# A helical minibinder against a Prunus phosphotransfer protein

The starting design, a 71-residue minibinder, lay with its second and third helices against a largely helical face of a histidine-containing phosphotransfer protein from Prunus.

Target: MAGRTDIAEQLKELISSLKEQGILDEKFDEVMRRLKDERNPRFAVEIINHFYGDAENNLAELTYLSVVPIIDYPQLTNVALNLKEACSSFGCSRMAIACGELRDASEAKNKEGCHMVLEHIRREYAVLQKNLNQIAQLDRAIYDNAIRGRYY

Starting binder: SRAWEKVQSLNERIGILQDERDENGDDDDIDAEIESLSRLAFKNLLFLLTYGDDEEEQEEGAREFREVNRR

Folding the sequences together gives this model.
Amino acid sequence: MAGRTDIAEQLKELISSLKEQGILDEKFDEVMRRLKDERNPRFAVEIINHFYGDAENNLAELTYLSVVPIIDYPQLTNVALNLKEACSSFGCSRMAIACGELRDASEAKNKEGCHMVLEHIRREYAVLQKNLNQIAQLDRAIYDNAIRGRYY
Amino acid sequence: SRAWEKVQSLNERIGILQDERDENGDDDDIDAEIESLSRLAFKNLLFLLTYGDDEEEQEEGAREFREVNRR
Repeated sequence: MAGRTDIAEQLKELISSLKEQGILDEKFDEVMRRLKDERNPRFAVEIINHFYGDAENNLAELTYLSVVPIIDYPQLTNVALNLKEACSSFGCSRMAIACGELRDASEAKNKEGCHMVLEHIRREYAVLQKNLNQIAQLDRAIYDNAIRGRYY
Repeated sequence: SRAWEKVQSLNERIGILQDERDENGDDDDIDAEIESLSRLAFKNLLFLLTYGDDEEEQEEGAREFREVNRR
């Protein structure tokens, strides 16, 4: 039966898999639970989009700071910590760890290390974004099927 | 708390801009400012939910987030 129960199980299995990989942790569930809006079928995608906006702003700043001949390491460290905190607060453990590695490379004034870790952060963000998009899609599908199931 | 005060202030500013948009119609500059303030409000809300110790502030912050996002 390809109804609400199947989709809800798929969502649960996806989140469980992401937690096993360290991509998400229990803070993600807590944030989504606390901000859940039963009157808004788009609540999950809206929460996730707010995270994307902040993360992408920080990532753009990291890129800007890293492509110059002489890196402003104090500012690079500051932006890395901002992104780390955003990821930690949203429950994105693996990306938060990668941001910490950038802070470490920046504090060591290791220019090549900063470039390598920033590329790693970009790959981690791509993985995270793909999976969060899928979570939002499944959550919306659960809502849509619940509406149909309540009537008829 | 300091995060709660920031959330309240940012949400108030967002509401003023949303009211202006409701009265005068769509405006790209207003939309851009709402988006910028919303990112900062969300950042402070996450901090409040994660590190705050006042459940009433946390619940009111969540309620305000829902109201702002419905508009």

The binder's Phe42, Leu45, Leu46, Leu49 and Phe65 covered a hydrophobic patch that included target Val31, Leu35, Ile47, Phe51 and Phe90. Around it, binder Tyr51 hydrogen-bonded to target Glu85, while helix 3 made polar contacts from target Arg34 to Asp37.

All structures and binding outcomes here were computed, not measured. Each trial changed the best binder so far, called the reference.

## Trial 1: L46F + E59Y

The predicted effect of L46F + E59Y on binding was strongly negative, and no reliable pose emerged. Leu46 had nestled against target Val31, Ser89 and Phe90, and Glu59 had paired with target Arg34. Crowding by the ring or loss of the salt bridge could have been responsible.

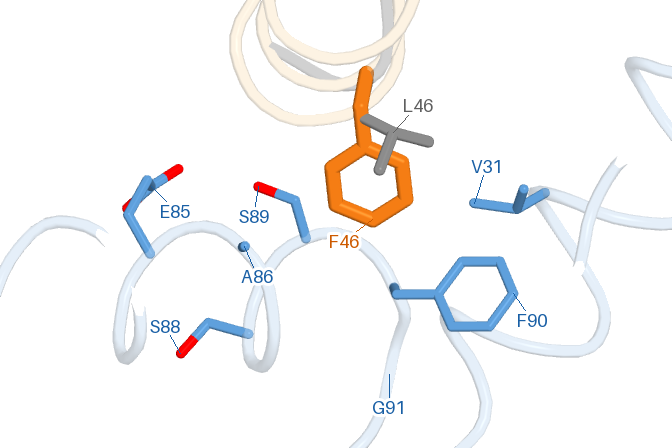
L46F overlaid on the earlier pose near target Val31, Ser89 and Phe90, with the old side chain gray, the new orange and target residues blue. The close-ups each come from a single predicted structure, whose polar contacts are dashed; only those that persist from model to model count as bonds in the text.

## Trial 2: A62K

Carrying A62K, the binder was predicted to be weaker than the reference. Alanine had only grazed the target, whereas lysine reached its Phe43 and hydrogen-bonded to its Arg34 backbone. However, binder Phe42 and Leu45 lost target Phe90 and Leu35, respectively, suggesting that the longer chain disturbed the hydrophobic seating.

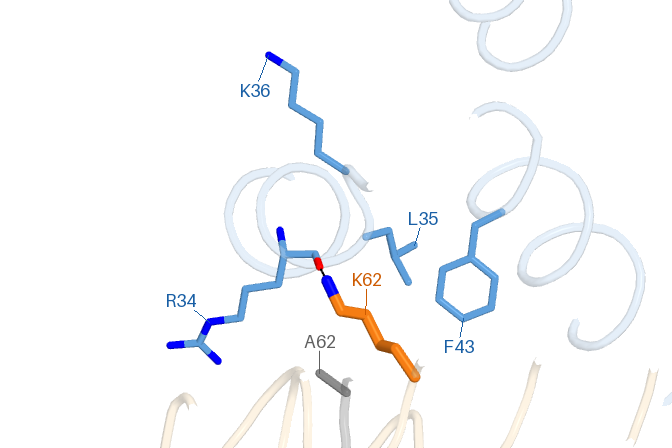
A62K beside target Arg34, Leu35, Lys36 and Phe43.

## Trial 3: K43R

Modelled binding after K43R improved. Lysine had scarcely reached target Asp54 and Asn82; arginine lay against both and formed a salt bridge with Asp54. Its longer reach and broad guanidinium group probably outweighed losses elsewhere, including binder Glu59's salt bridge. This became the reference.

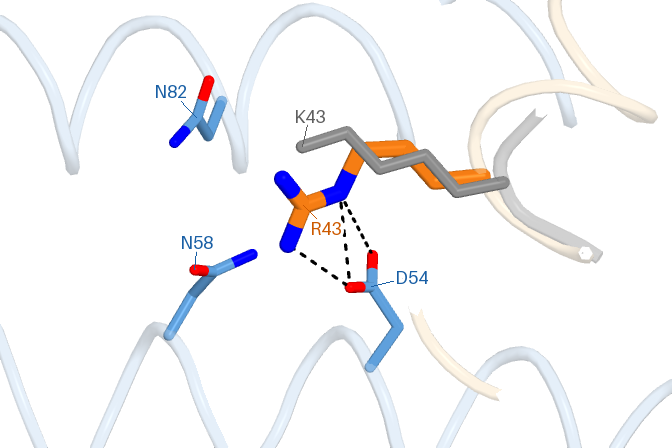
K43R with target Asp54, Asn58 and Asn82.

## Trial 4: F42L + F47N

Introducing F42L + F47N gave a steep decline in predicted binding and a different pose. Leu42 still met target Ile47, His50 and Phe51, but Asn47 lost the contact its predecessor had made with target Glu85. Either aromatic ring may have helped hold the original orientation.

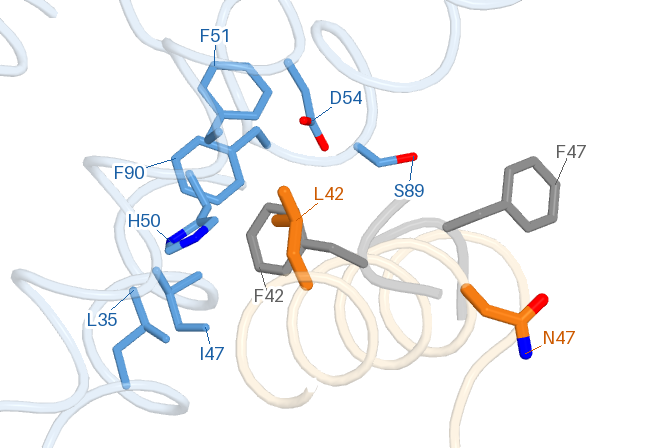
F42L + F47N with target Ile47, His50, Phe51 and Phe90.

## Trial 5: R63E + V68I

The R63E + V68I variant was predicted to lose much of its affinity, and it docked differently. Neither position engaged the target consistently before or after, so the contacts left this unexplained.

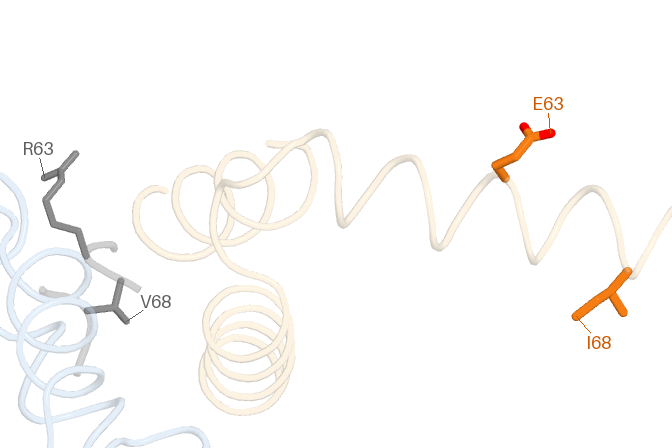
R63E + V68I, with the old binder overlaid on the new pose and no target residue close enough to draw.

## Trial 6: R39V + E55R

For this binder, R39V + E55R helped predicted binding. Valine kept the contacts with target Gly53 and Asp54 but not Asn57, and Arg55 gave up the glutamate's salt bridge to target Arg34. Meanwhile, binder Phe42 regained target Phe90, and binder Arg43 added hydrogen bonds to target Asn82. This trial alone could not apportion the credit, and both changes entered the reference.

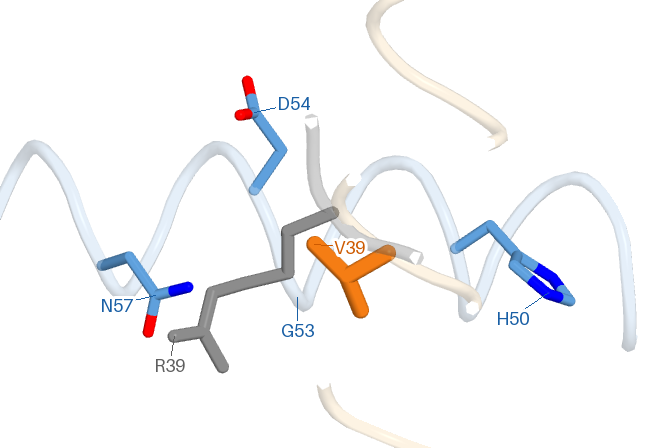
R39V beside target His50, Gly53, Asp54 and Asn57.

## Trial 7: R66K

The computed effect of R66K on binding was severely negative. Arginine had hydrogen-bonded to the backbone of target Arg34 and Lys36 and rested against Asp37. Lysine held none of these, and the pose shifted. With charge conserved, the missing ingredient was probably the guanidinium's reach and spread of hydrogen-bond donors.

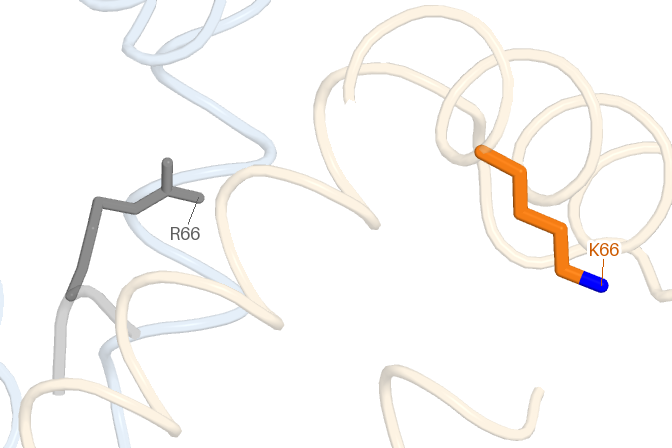
R66K, with the old binder overlaid on the new pose and no target residue near enough to show.

## Trial 8: V39R + T50Q

With V39R + T50Q, the binder was expected to be weaker than the reference. The restored arginine touched target Gly53 but lost Asp54, and Gln50 traded threonine's hydrogen bond to target Ser89 for contact with Lys27. Either loss could have mattered.

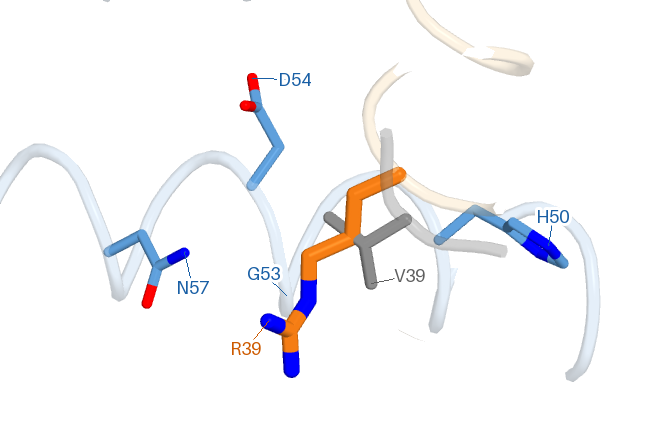
V39R near target His50, Gly53, Asp54 and Asn57.

## Trial 9: S38D + L49N

Predicted binding after S38D + L49N deteriorated sharply, leaving no dependable pose. Ser38 had only brushed target His50, whereas Leu49 had covered target Arg34 and Leu35. A polar amide on that greasy surface was the likelier culprit, though it was not tested alone.

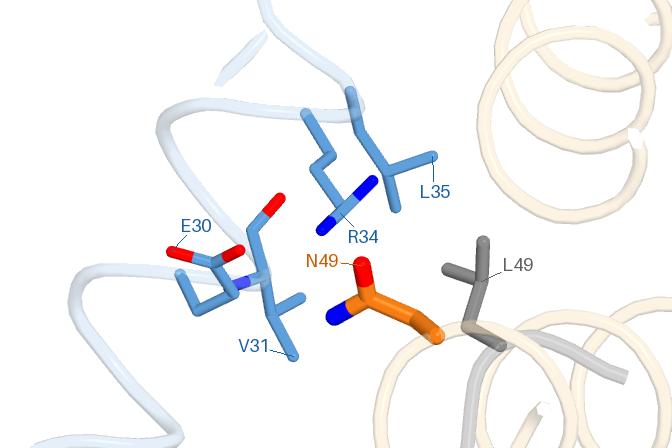
L49N with target Glu30, Val31, Arg34 and Leu35.

## Trial 10: V39Y + R70Q

Introducing V39Y + R70Q brought no real shift in predicted binding, so the reference stayed. Tyrosine kept target Gly53 and Asp54 and added His50. Glutamine lost the salt bridge to target Asp37, but also removed a positive charge near the target's Arg39. These effects may have cancelled.

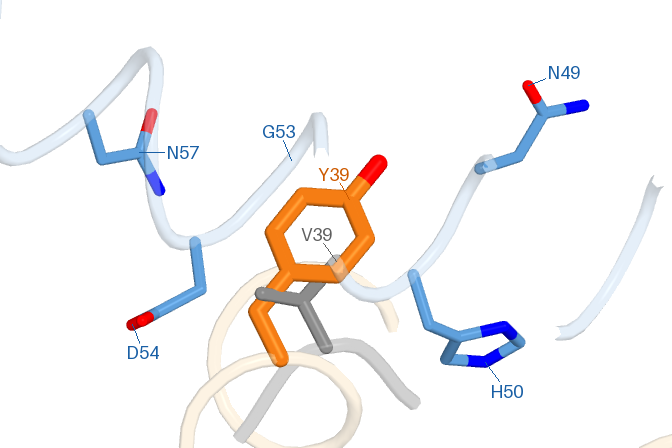
V39Y beside target His50, Gly53 and Asp54.

## Trial 11: R66Q + R70Q

The R66Q + R70Q variant was expected to lose affinity heavily, and it could not be placed with confidence. Both arginines had engaged the target loop around Asp37. Since R70Q had been tolerated alongside V39Y, suspicion fell on the loss of Arg66 and its backbone hydrogen bonds.

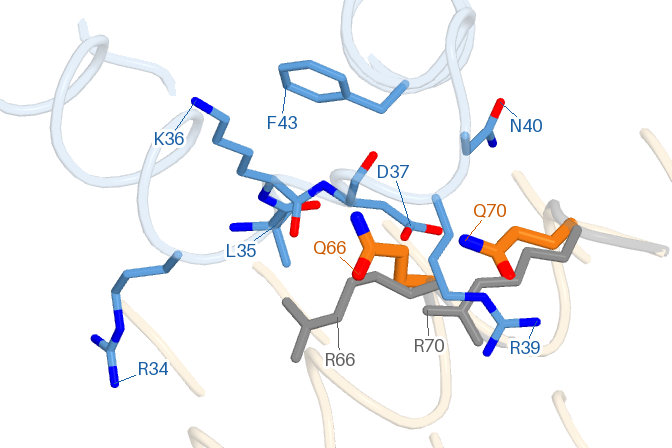
R66Q + R70Q overlaid on the earlier pose near target Arg34, Lys36, Asp37 and Arg39.

## Trial 12: V39R + L49M

In the model, V39R + L49M hindered binding. Methionine preserved leucine's contacts with target Arg34 and Leu35 and added a backbone hydrogen bond to Arg34. The arginine moved off target Gly53 toward Asn57, and binder Phe42 and Leu46 lost target Phe90 and Val31, respectively, hinting at looser packing.

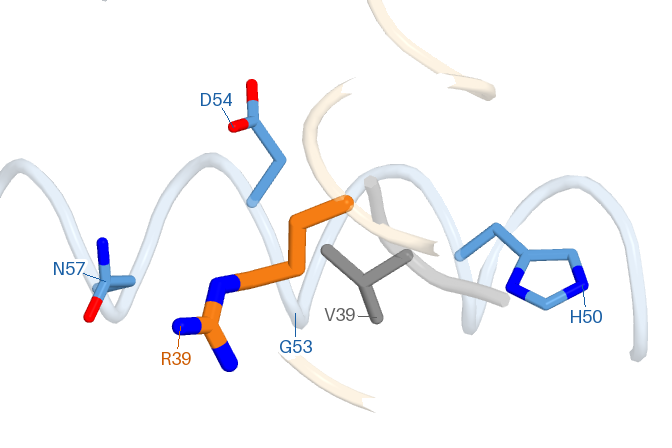
V39R with target His50, Gly53, Asp54 and Asn57.

## Trial 13: L49D

The predicted effect of L49D on binding was strongly negative, with no trustworthy pose. Although target Arg34 offered a positive charge, leucine had been making nonpolar contact with it and with Leu35. Burying a short carboxylate there was probably too costly, in line with the earlier asparagine variant.

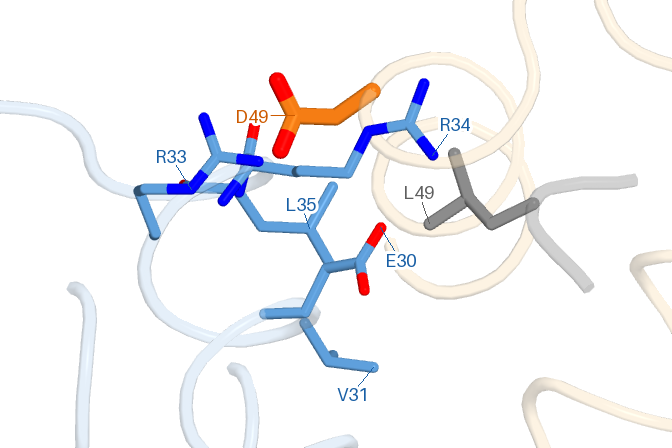
L49D overlaid on the earlier pose by target Glu30, Val31, Arg34 and Leu35.

## Trial 14: F65Q + R66L

Carrying F65Q + R66L, the binder was modelled as far weaker than the reference and found no convincing pose. Glutamine replaced a ring seated against target Leu35, Ile47 and His50, while leucine could not supply Arg66's hydrogen bonds. The pairing left Phe65's own contribution unresolved.

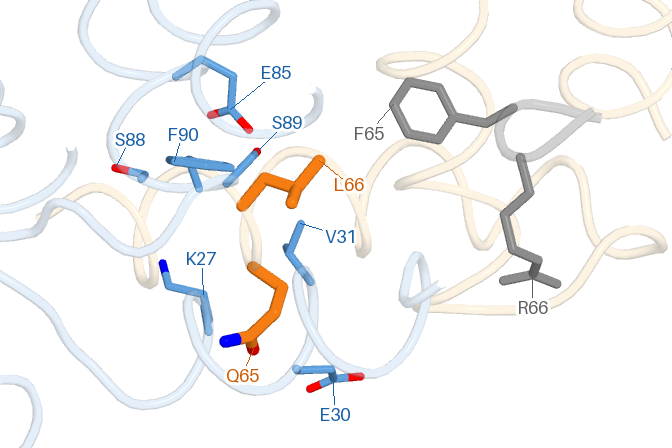
F65Q + R66L overlaid on the earlier pose, with target Lys27, Val31, Glu85 and Phe90.

## Trial 15: L46V

Computed binding after L46V deteriorated greatly, and the pose became uncertain. Valine, shorter and branched nearer the backbone, probably could not fill leucine's place among target Val31, Ser89 and Phe90. Together with the phenylalanine variant, this suggested a site selective for shape as well as hydrophobicity.

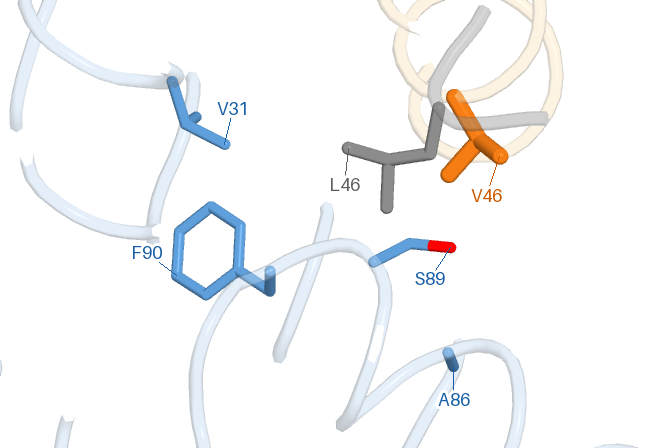
L46V with target Val31, Ala86, Ser89 and Phe90.

## Trial 16: V39R + T50K

Introducing V39R + T50K produced a large decline in predicted binding. In a different pose, the arginine moved to target His50, and Lys50 replaced threonine's hydrogen bond to target Ser89 with a salt bridge to Glu85. That ion pair apparently did not compensate for the rearrangement.

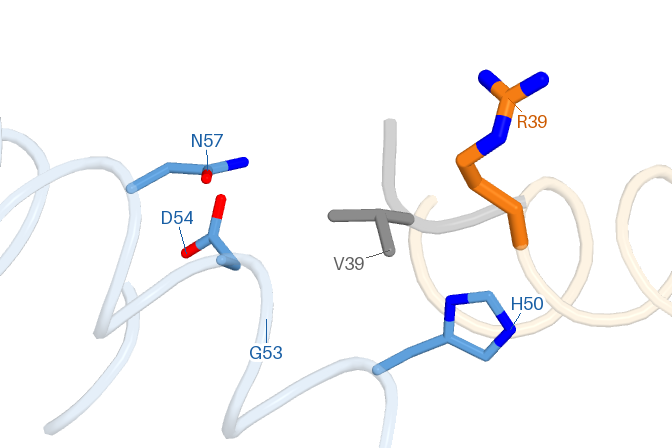
V39R shown with target His50, Gly53, Asp54 and Asn57.

## Trial 17: V39R

The V39R variant was predicted to lose affinity. Arginine kept target Gly53 but not Asp54, and binder Thr50 and Tyr51 lost hydrogen bonds to the side chain of target Ser89 and to Glu85, respectively. A long, charged chain seemed to suit this spot less well than valine. This isolated reversal supported crediting R39V in trial 6, and implied that T50K had deepened the drop in trial 16.

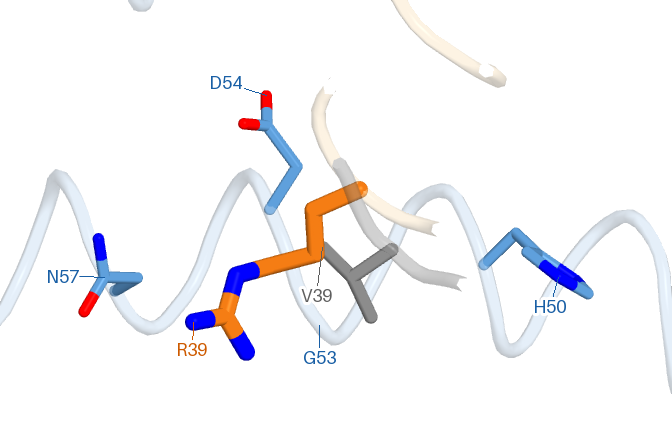
V39R alongside target His50, Gly53, Asp54 and Asn57.

## Trial 18: Y51L

For this binder, Y51L greatly hindered predicted binding. Tyrosine had leaned against target Glu85 and hydrogen-bonded to it; leucine made no lasting contact, and binder Leu49 also lost target Arg34. The ring and its hydroxyl probably anchored this edge of the interface.

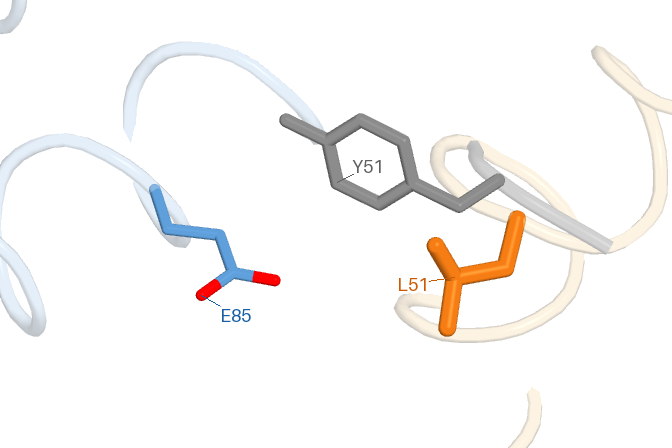
Y51L beside target Glu85.

## What the target wants from a binder

The best design came from trial 6 and carried R39V + K43R + E55R. It had a confidently modelled interface and was predicted to bind better than the start.

Final binder: SRAWEKVQSLNERIGILQDERDENGDDDDIDAEIESLSVLAFRNLLFLLTYGDDREEQEEGAREFREVNRR

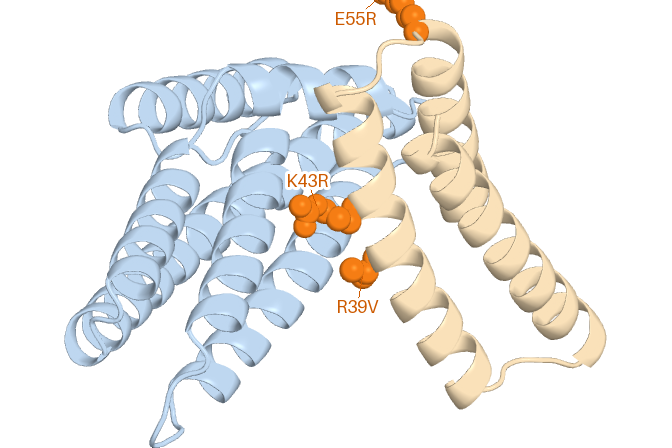
The final complex, with the target pale blue, the binder pale orange and side chains differing from the start as orange spheres.

The predictions favored a closely fitted hydrophobic center, with binder Leu46 against target Val31 and Phe90, and a nonpolar residue at binder position 49 over target Arg34 and Leu35. Binder Phe42 and Phe65 covered target Ile47 and His50, although neither was changed alone.

At the rim, they favored binder Arg43 for target Asp54 and Asn82, Arg66 for the backbone of target Arg34 and Lys36, and Tyr51 for target Glu85. Binder position 39 did better uncharged, with valine or perhaps tyrosine, and position 62 did better small. Binder Thr50 was worth keeping, while Arg70 looked more negotiable.

They argued against lysine in place of Arg43 or Arg66, resizing Leu46, acidic or amide side chains at binder position 49, and arginine at binder position 39. A new salt bridge or hydrogen bond was no guarantee of better predicted binding when the surrounding interface moved.